# Minibinder substitutions at the surface of a structural protein

Target, a structural protein or one domain of it: MADYTIDTSSLGRLRSVNIYSSITGKYREITPQELLSFDSNNIPFETQAINYYQIAELAERANYRLENAKQDVDHRHGQLYNKFVSDPALREANNGKKPTDTMINAAIVSDDEYDRLIKVVNRISYEYKALNRLAKAFEQRKDLMQSISAQRRAMQVYGGSNSGQ

Starting minibinder, 86 residues: MIEVIAAFIRSAAKEKAETGALSDGGTPDKTREFTHKGKDFVMDVYFDPDFLEVIISNGESILIMIDDPKEIPEEAIEIVENFLNA

The predicted pose of the binder on its target:
Amino acid sequence: MADYTIDTSSLGRLRSVNIYSSITGKYREITPQELLSFDSNNIPFETQAINYYQIAELAERANYRLENAKQDVDHRHGQLYNKFVSDPALREANNGKKPTDTMINAAIVSDDEYDRLIKVVNRISYEYKALNRLAKAFEQRKDLMQSISAQRRAMQVYGGSNSGQ
Amino acid sequence: MIEVIAAFIRSAAKEKAETGALSDGGTPDKTREFTHKGKDFVMDVYFDPDFLEVIISNGESILIMIDDPKEIPEEAIEIVENFLNA
Repeated sequence: MADYTIDTSSLGRLRSVNIYSSITGKYREITPQELLSFDSNNIPFETQAINYYQIAELAERANYRLENAKQDVDHRHGQLYNKFVSDPALREANNGKKPTDTMINAAIVSDDEYDRLIKVVNRISYEYKALNRLAKAFEQRKDLMQSISAQRRAMQVYGGSNSGQ
Repeated sequence: MIEVIAAFIRSAAKEKAETGALSDGGTPDKTREFTHKGKDFVMDVYFDPDFLEVIISNGESILIMIDDPKEIPEEAIEIVENFLNA
């Protein structure tokens, strides 16, 4: 029965993950709150490291994807800038003069593919942040588990030696 | 809607197996936007080396790793169904 938990309200968008359980040998749907909770009478040191590794790996994959998605945005931006800097329609709209950066940037953000790529960045960013916060919560969980374990060992040593005295 | 989404996930798994394609960029390998019970969802699928990774979001999200893309487990489809109907 879990009697310790970590506040997961900051993880608000991540409802569940499908994570490997070394106990069952299967992937299992689990909420962040369930994953972080533990029974102080059966401190799960064995699964802590495995679960942390899995979550940290997922966060690092998301970060890698985020970096690549941002590069895709930059690439499309460059393509569009080169297209619009010499665009006859924008030149005509600027009285035959070279389009301003404001006109070029407005055309870029109106591009459907550019908009799609920005939305991909936003989705990955949100997922990365959720997974990264979960990994940090696992570090907090480890510290709590170690603290409780150390306190109980100290009470066992002193409690046992003090009970006769 | 669950049958349509399950078919999409199975089709993605088949595509991964047939092409040997693996995610190497930031863009998902497949994306599906859909509406279910008045809620709008986005499903992203990544072809990871060891997994078919499925992320479904509508303000909340779930993350599902399918470690045998040749045979999509019923459990994975049940997780999706529960999320869509929540």

The site combines a target strand, from Ser16 to Tyr20, with helices carrying Arg61, Arg65, Val120, Arg123 and Glu127. The binder's fourth strand pairs with the target strand, while its second and third strands face the helices. All structures and binding outcomes described here come from computation, not experiment.

## The arginine pair and nearby helical surface

The first variant carries D48E, in the binder's second strand, and is expected to be a stronger binder than the start. Both aspartate and glutamate form salt bridges with target Arg61 and Arg65, so the longer side chain may simply reach them more comfortably. D48E is carried forward.

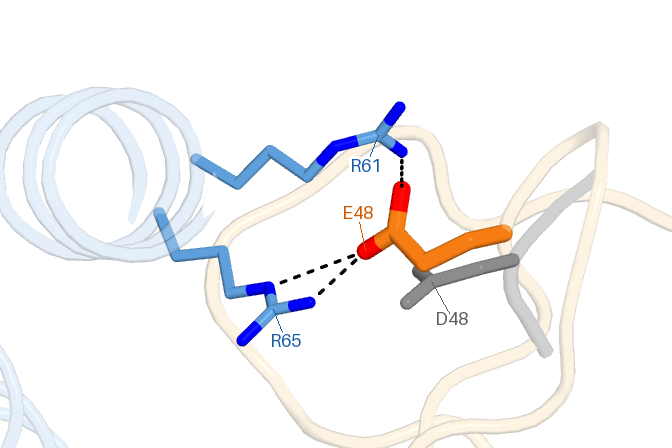
D48E is shown with target Arg61 and Arg65, with the old side chain gray, the new one orange and target residues blue. These views use one predicted model apiece and draw its polar contacts as dashes; the discussion ignores those that don't recur across predictions.

Adding T27L in a loop and F51S in the third strand gives what is expected to be a stronger binder again. Thr27 only grazes the target, whereas Leu27 rests against hydrophobic target residues Leu117 and Val120. Ser51 gives up the phenylalanine's contacts with target Leu58 and Arg61. The new hydrophobic packing plausibly helps, though neither substitution is tested alone. Both join D48E in the best design so far.

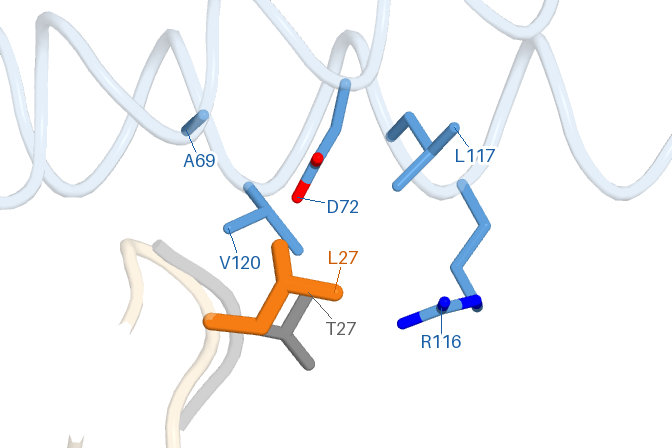
T27L is shown with target Asp72, Arg116, Leu117 and Val120.

## The binder's second strand and C-terminal region

With E48A and the second-helix substitution I79A, the design is expected to be a much weaker binder than the best so far. Ala48 loses both arginine salt bridges. Binder Ile79 lies against target Asn18, Tyr27, Arg28 and Glu29, of which alanine keeps only Glu29. Backbone pairing with target Asn18 also goes, and this variant alone cannot apportion the blame.

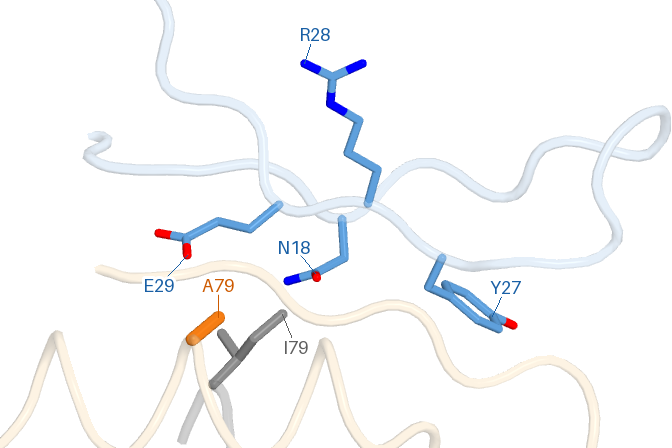
I79A is shown with target Asn18, Tyr27, Arg28 and Glu29.

A86R, at the binder's C-terminus, leaves expected binding about the same and is not kept. Alanine only brushes target Arg15, and arginine finds no lasting partner.

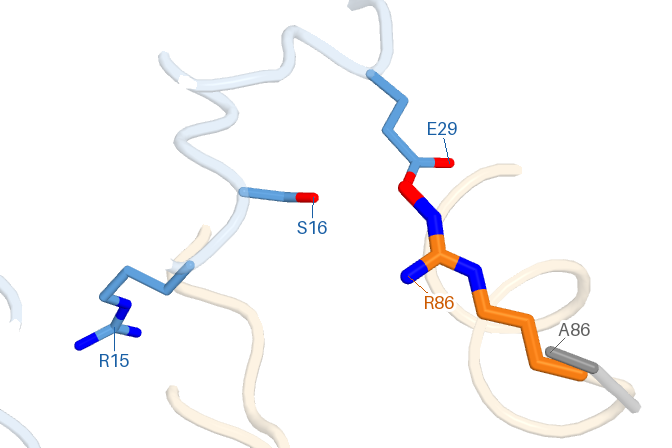
A86R is shown with target Arg15, Ser16 and Glu29.

Combining Y46E in the second strand with E75Q in the second helix is expected to make a much weaker binder. Glu46 gains a salt bridge to target Arg65, and Gln75 hydrogen-bonds to the backbone of target Tyr27. However, binder Glu46 and Glu53 now sit near target Glu127, and binder Glu48 loses its bridge to target Arg61. Crowded negative charge may outweigh the gains.

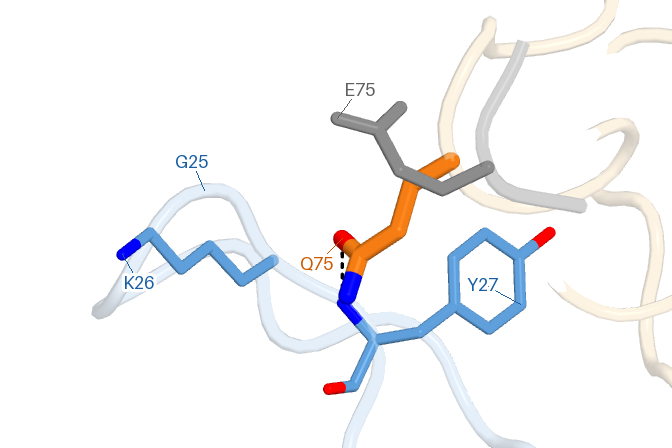
E75Q is shown with target Lys26 and Tyr27.

## The binder's sheet and the paired target strand

The variant with Y46R and the fourth-strand substitution S61L is expected to be a weaker binder. Leu61 keeps the backbone pairing but trades serine's hydrogen bond to target Glu127 for contact with target Leu14 and Tyr126. Arg46 puts positive charge beside target Arg65, where tyrosine was neutral. Either change could be responsible.

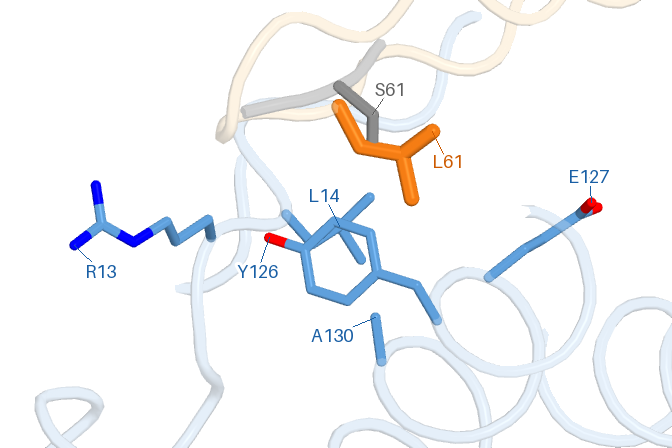
S61L is shown with target Arg13, Leu14, Tyr126 and Glu127.

Y46V with E48A is also expected to yield a weaker binder. Valine still touches target Arg65, but Ala48 cannot form salt bridges, and binder Glu53 loses its own bridge to Arg65. Poorer charge pairing is a likely cause.

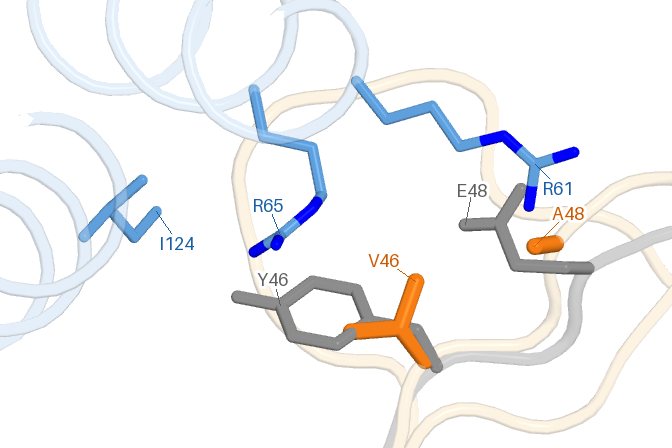
E48A and Y46V are shown with target Arg61, Arg65 and Ile124.

For I64V and M65L, both in the fourth strand, expected binding matches the best design so far. The smaller Val64 draws back from target Asn18 and Tyr27. Leu65 keeps target Leu58 and the backbone pairing with Asn18, but loses Ile19 and Tyr20. These conservative substitutions appear tolerated, though neither is kept.

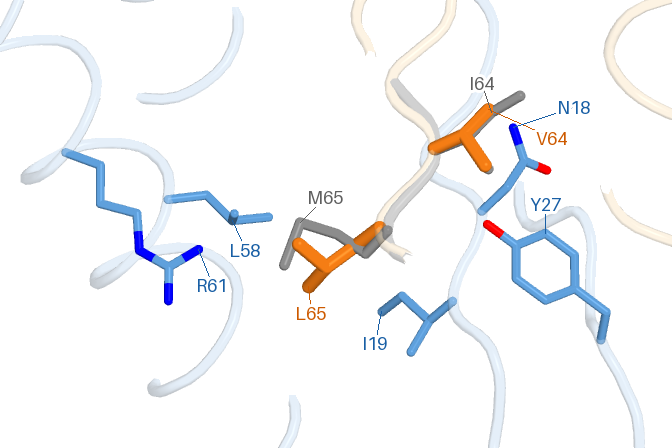
M65L and I64V are shown with target Asn18, Ile19, Tyr27 and Leu58.

On the same strand, S61Y plus L63V is expected to produce a much weaker binder. Both positions retain their backbone pairing. Tyr61 replaces serine's hydrogen bond to target Glu127 with one to that residue's backbone, and lies against target Arg13, Leu14 and Ala130. Val63 contacts target Val17 and Leu58 instead of Leu131. The ring may be too bulky here, but the contacts do not clearly explain so large a drop.

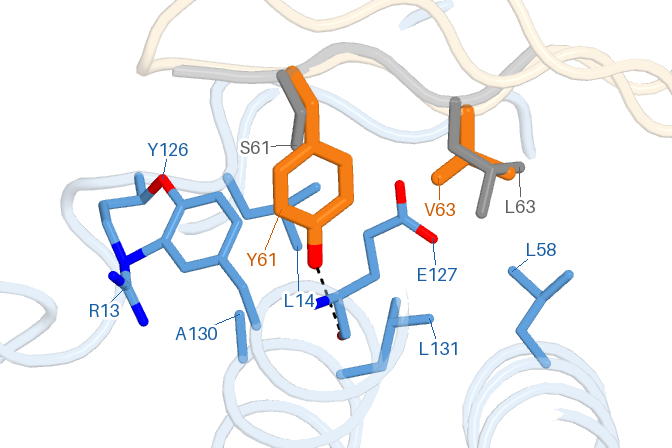
S61Y and L63V are shown with target Arg13, Leu14, Leu58, Glu127 and Leu131.

P73I, in the loop before the second helix, is expected to give a weaker binder. Proline rests against target Tyr20, while isoleucine makes no stable contact. Proline's rigid ring may also help shape the loop.

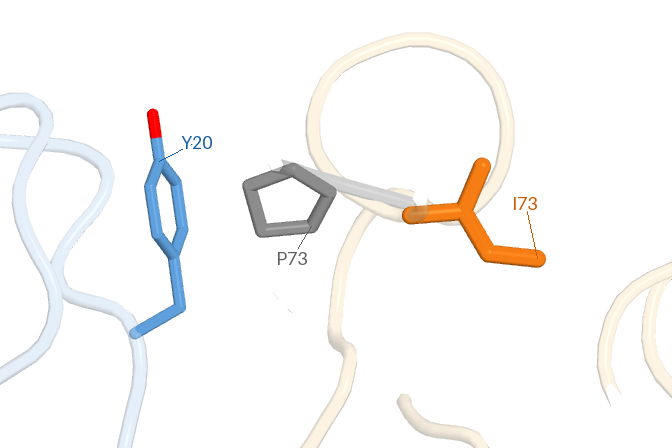
P73I is shown with target Tyr20.

## The charged patch around target Arg65

A variant carrying E53D in the third strand, together with M65L, is expected to bind about as well as the best design so far. The shorter Asp53 still bridges target Arg61 and Arg65, and Leu65 still contacts target Ile19 and Leu58. Preserving charge and hydrophobic character seems sufficient here. Neither substitution is carried forward.

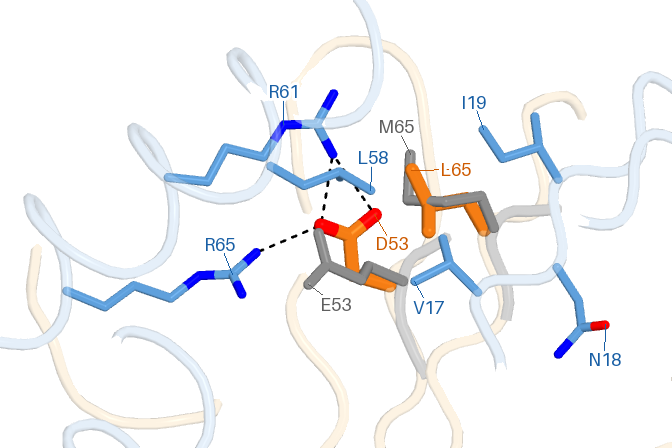
M65L and E53D are shown with target Ile19, Leu58, Arg61 and Arg65.

When Y46R is paired with A86N, a much weaker binder is expected. Arg46 forms a salt bridge with target Glu127 but again crowds target Arg65 with like charge, and binder Glu53 loses its bridge to Arg65. Asn86, like alanine, hardly reaches target Arg15, so position 46 is the likelier cause.

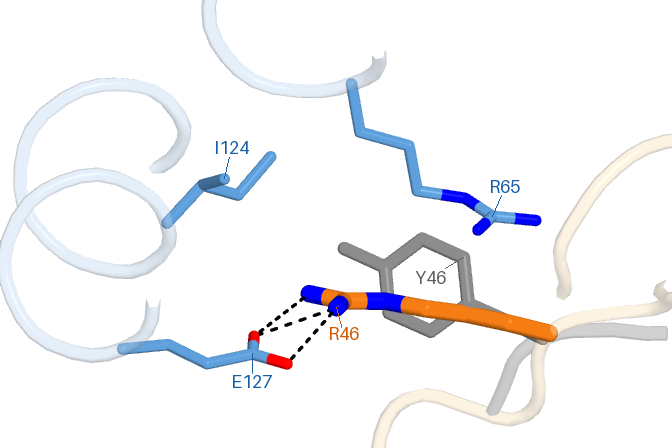
Y46R is shown with target Arg65, Ile124 and Glu127.

E48F and E53Q together are expected to make a far weaker binder. Both positions lose their salt bridges to target Arg61 and Arg65. Phe48 lies against the arginines and binder Asp50 picks up a bridge to Arg61, but these apparently cannot replace the two acids.

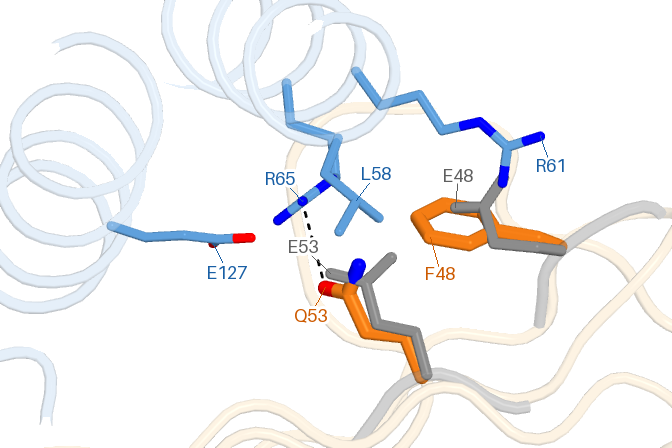
E48F and E53Q are shown with target Leu58, Arg61, Arg65 and Glu127.

## The rim around target Tyr20 and Tyr27

The P73E variant is expected to be a weaker binder. Like isoleucine, glutamate loses proline's contact with target Tyr20. Similar outcomes for a hydrophobic and a charged replacement suggest that proline's shape is what matters.

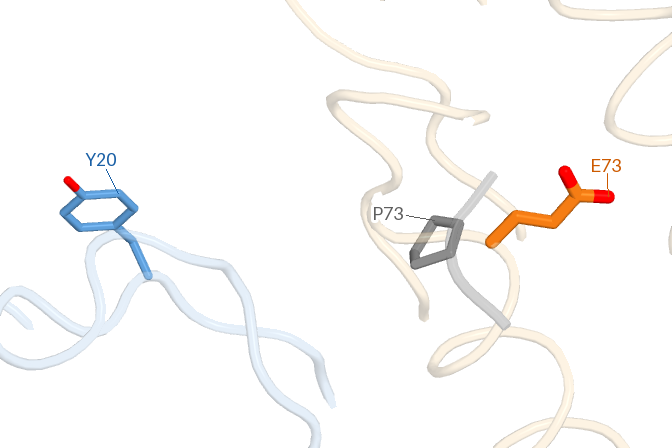
P73E is shown with target Tyr20.

With E53Y and I79P, the expectation is a much weaker binder. Tyr53 touches target Arg61 and Arg65 and hydrogen-bonds to target Glu127, but forfeits the salt bridges. Pro79 retains only target Glu29 and may distort the binder's helix, since proline lacks a backbone amide hydrogen. The two effects cannot be separated.

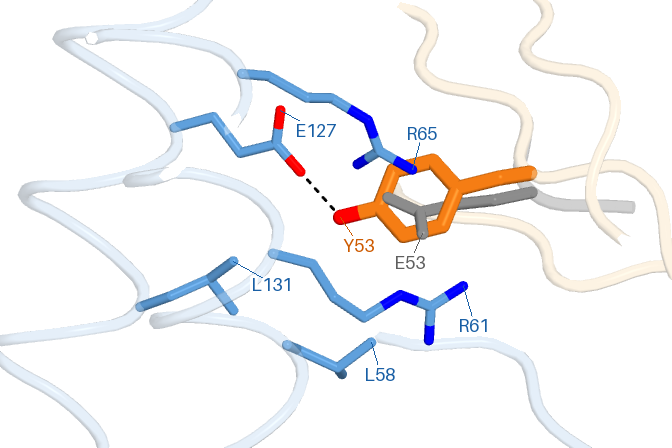
E53Y is shown with target Arg61, Arg65 and Glu127.

I79A alone leaves expected binding about unchanged and is not kept. Alanine only skims target Asn18 and Tyr27, so isoleucine's broader packing appears dispensable. This points to E48A, alone or in combination, as the source of the earlier loss with E48A and I79A.

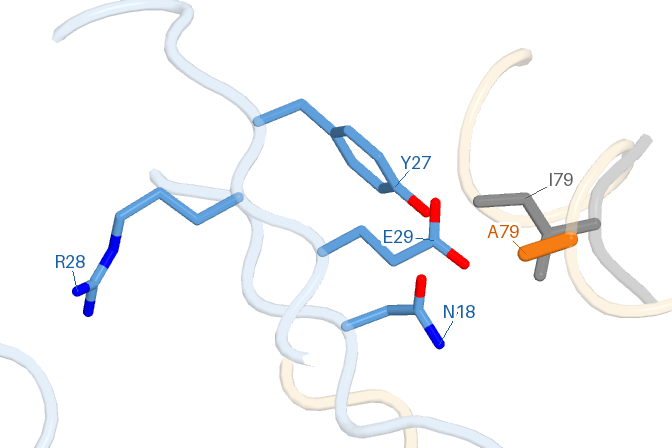
I79A is shown with target Asn18, Tyr27, Arg28 and Glu29.

## The whole interface

The best design overall carries T27L, D48E and F51S. It is expected to be a much stronger binder than the start, and its interface is predicted with confidence.

Final sequence: MIEVIAAFIRSAAKEKAETGALSDGGLPDKTREFTHKGKDFVMDVYFEPDSLEVIISNGESILIMIDDPKEIPEEAIEIVENFLNA

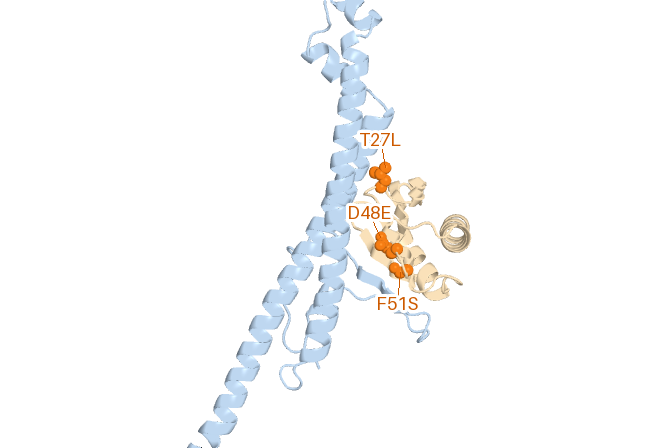
The final complex is shown with the target pale blue, the binder pale orange and side chains that differ from the start as orange spheres.

The predictions favor acids at binder positions 48 and 53, facing target Arg61 and Arg65: glutamate at 48, and either glutamate or aspartate at 53. They also favor Leu27 against target Leu117 and Val120, tested only alongside Ser51, and Pro73 against target Tyr20. The binder's fourth strand supplies backbone pairing, with small, polar Ser61 and hydrophobic Leu63 preferred in the combinations tried. Binder positions 64, 65, 79 and 86 tolerate some change.

The predictions argue against removing the acids or replacing Pro73. On the evidence of paired substitutions only, they also disfavor bulk at binder position 61, proline at 79, and either charge at 46, where neutral tyrosine appears to suit a spot between target Arg65 and Glu127.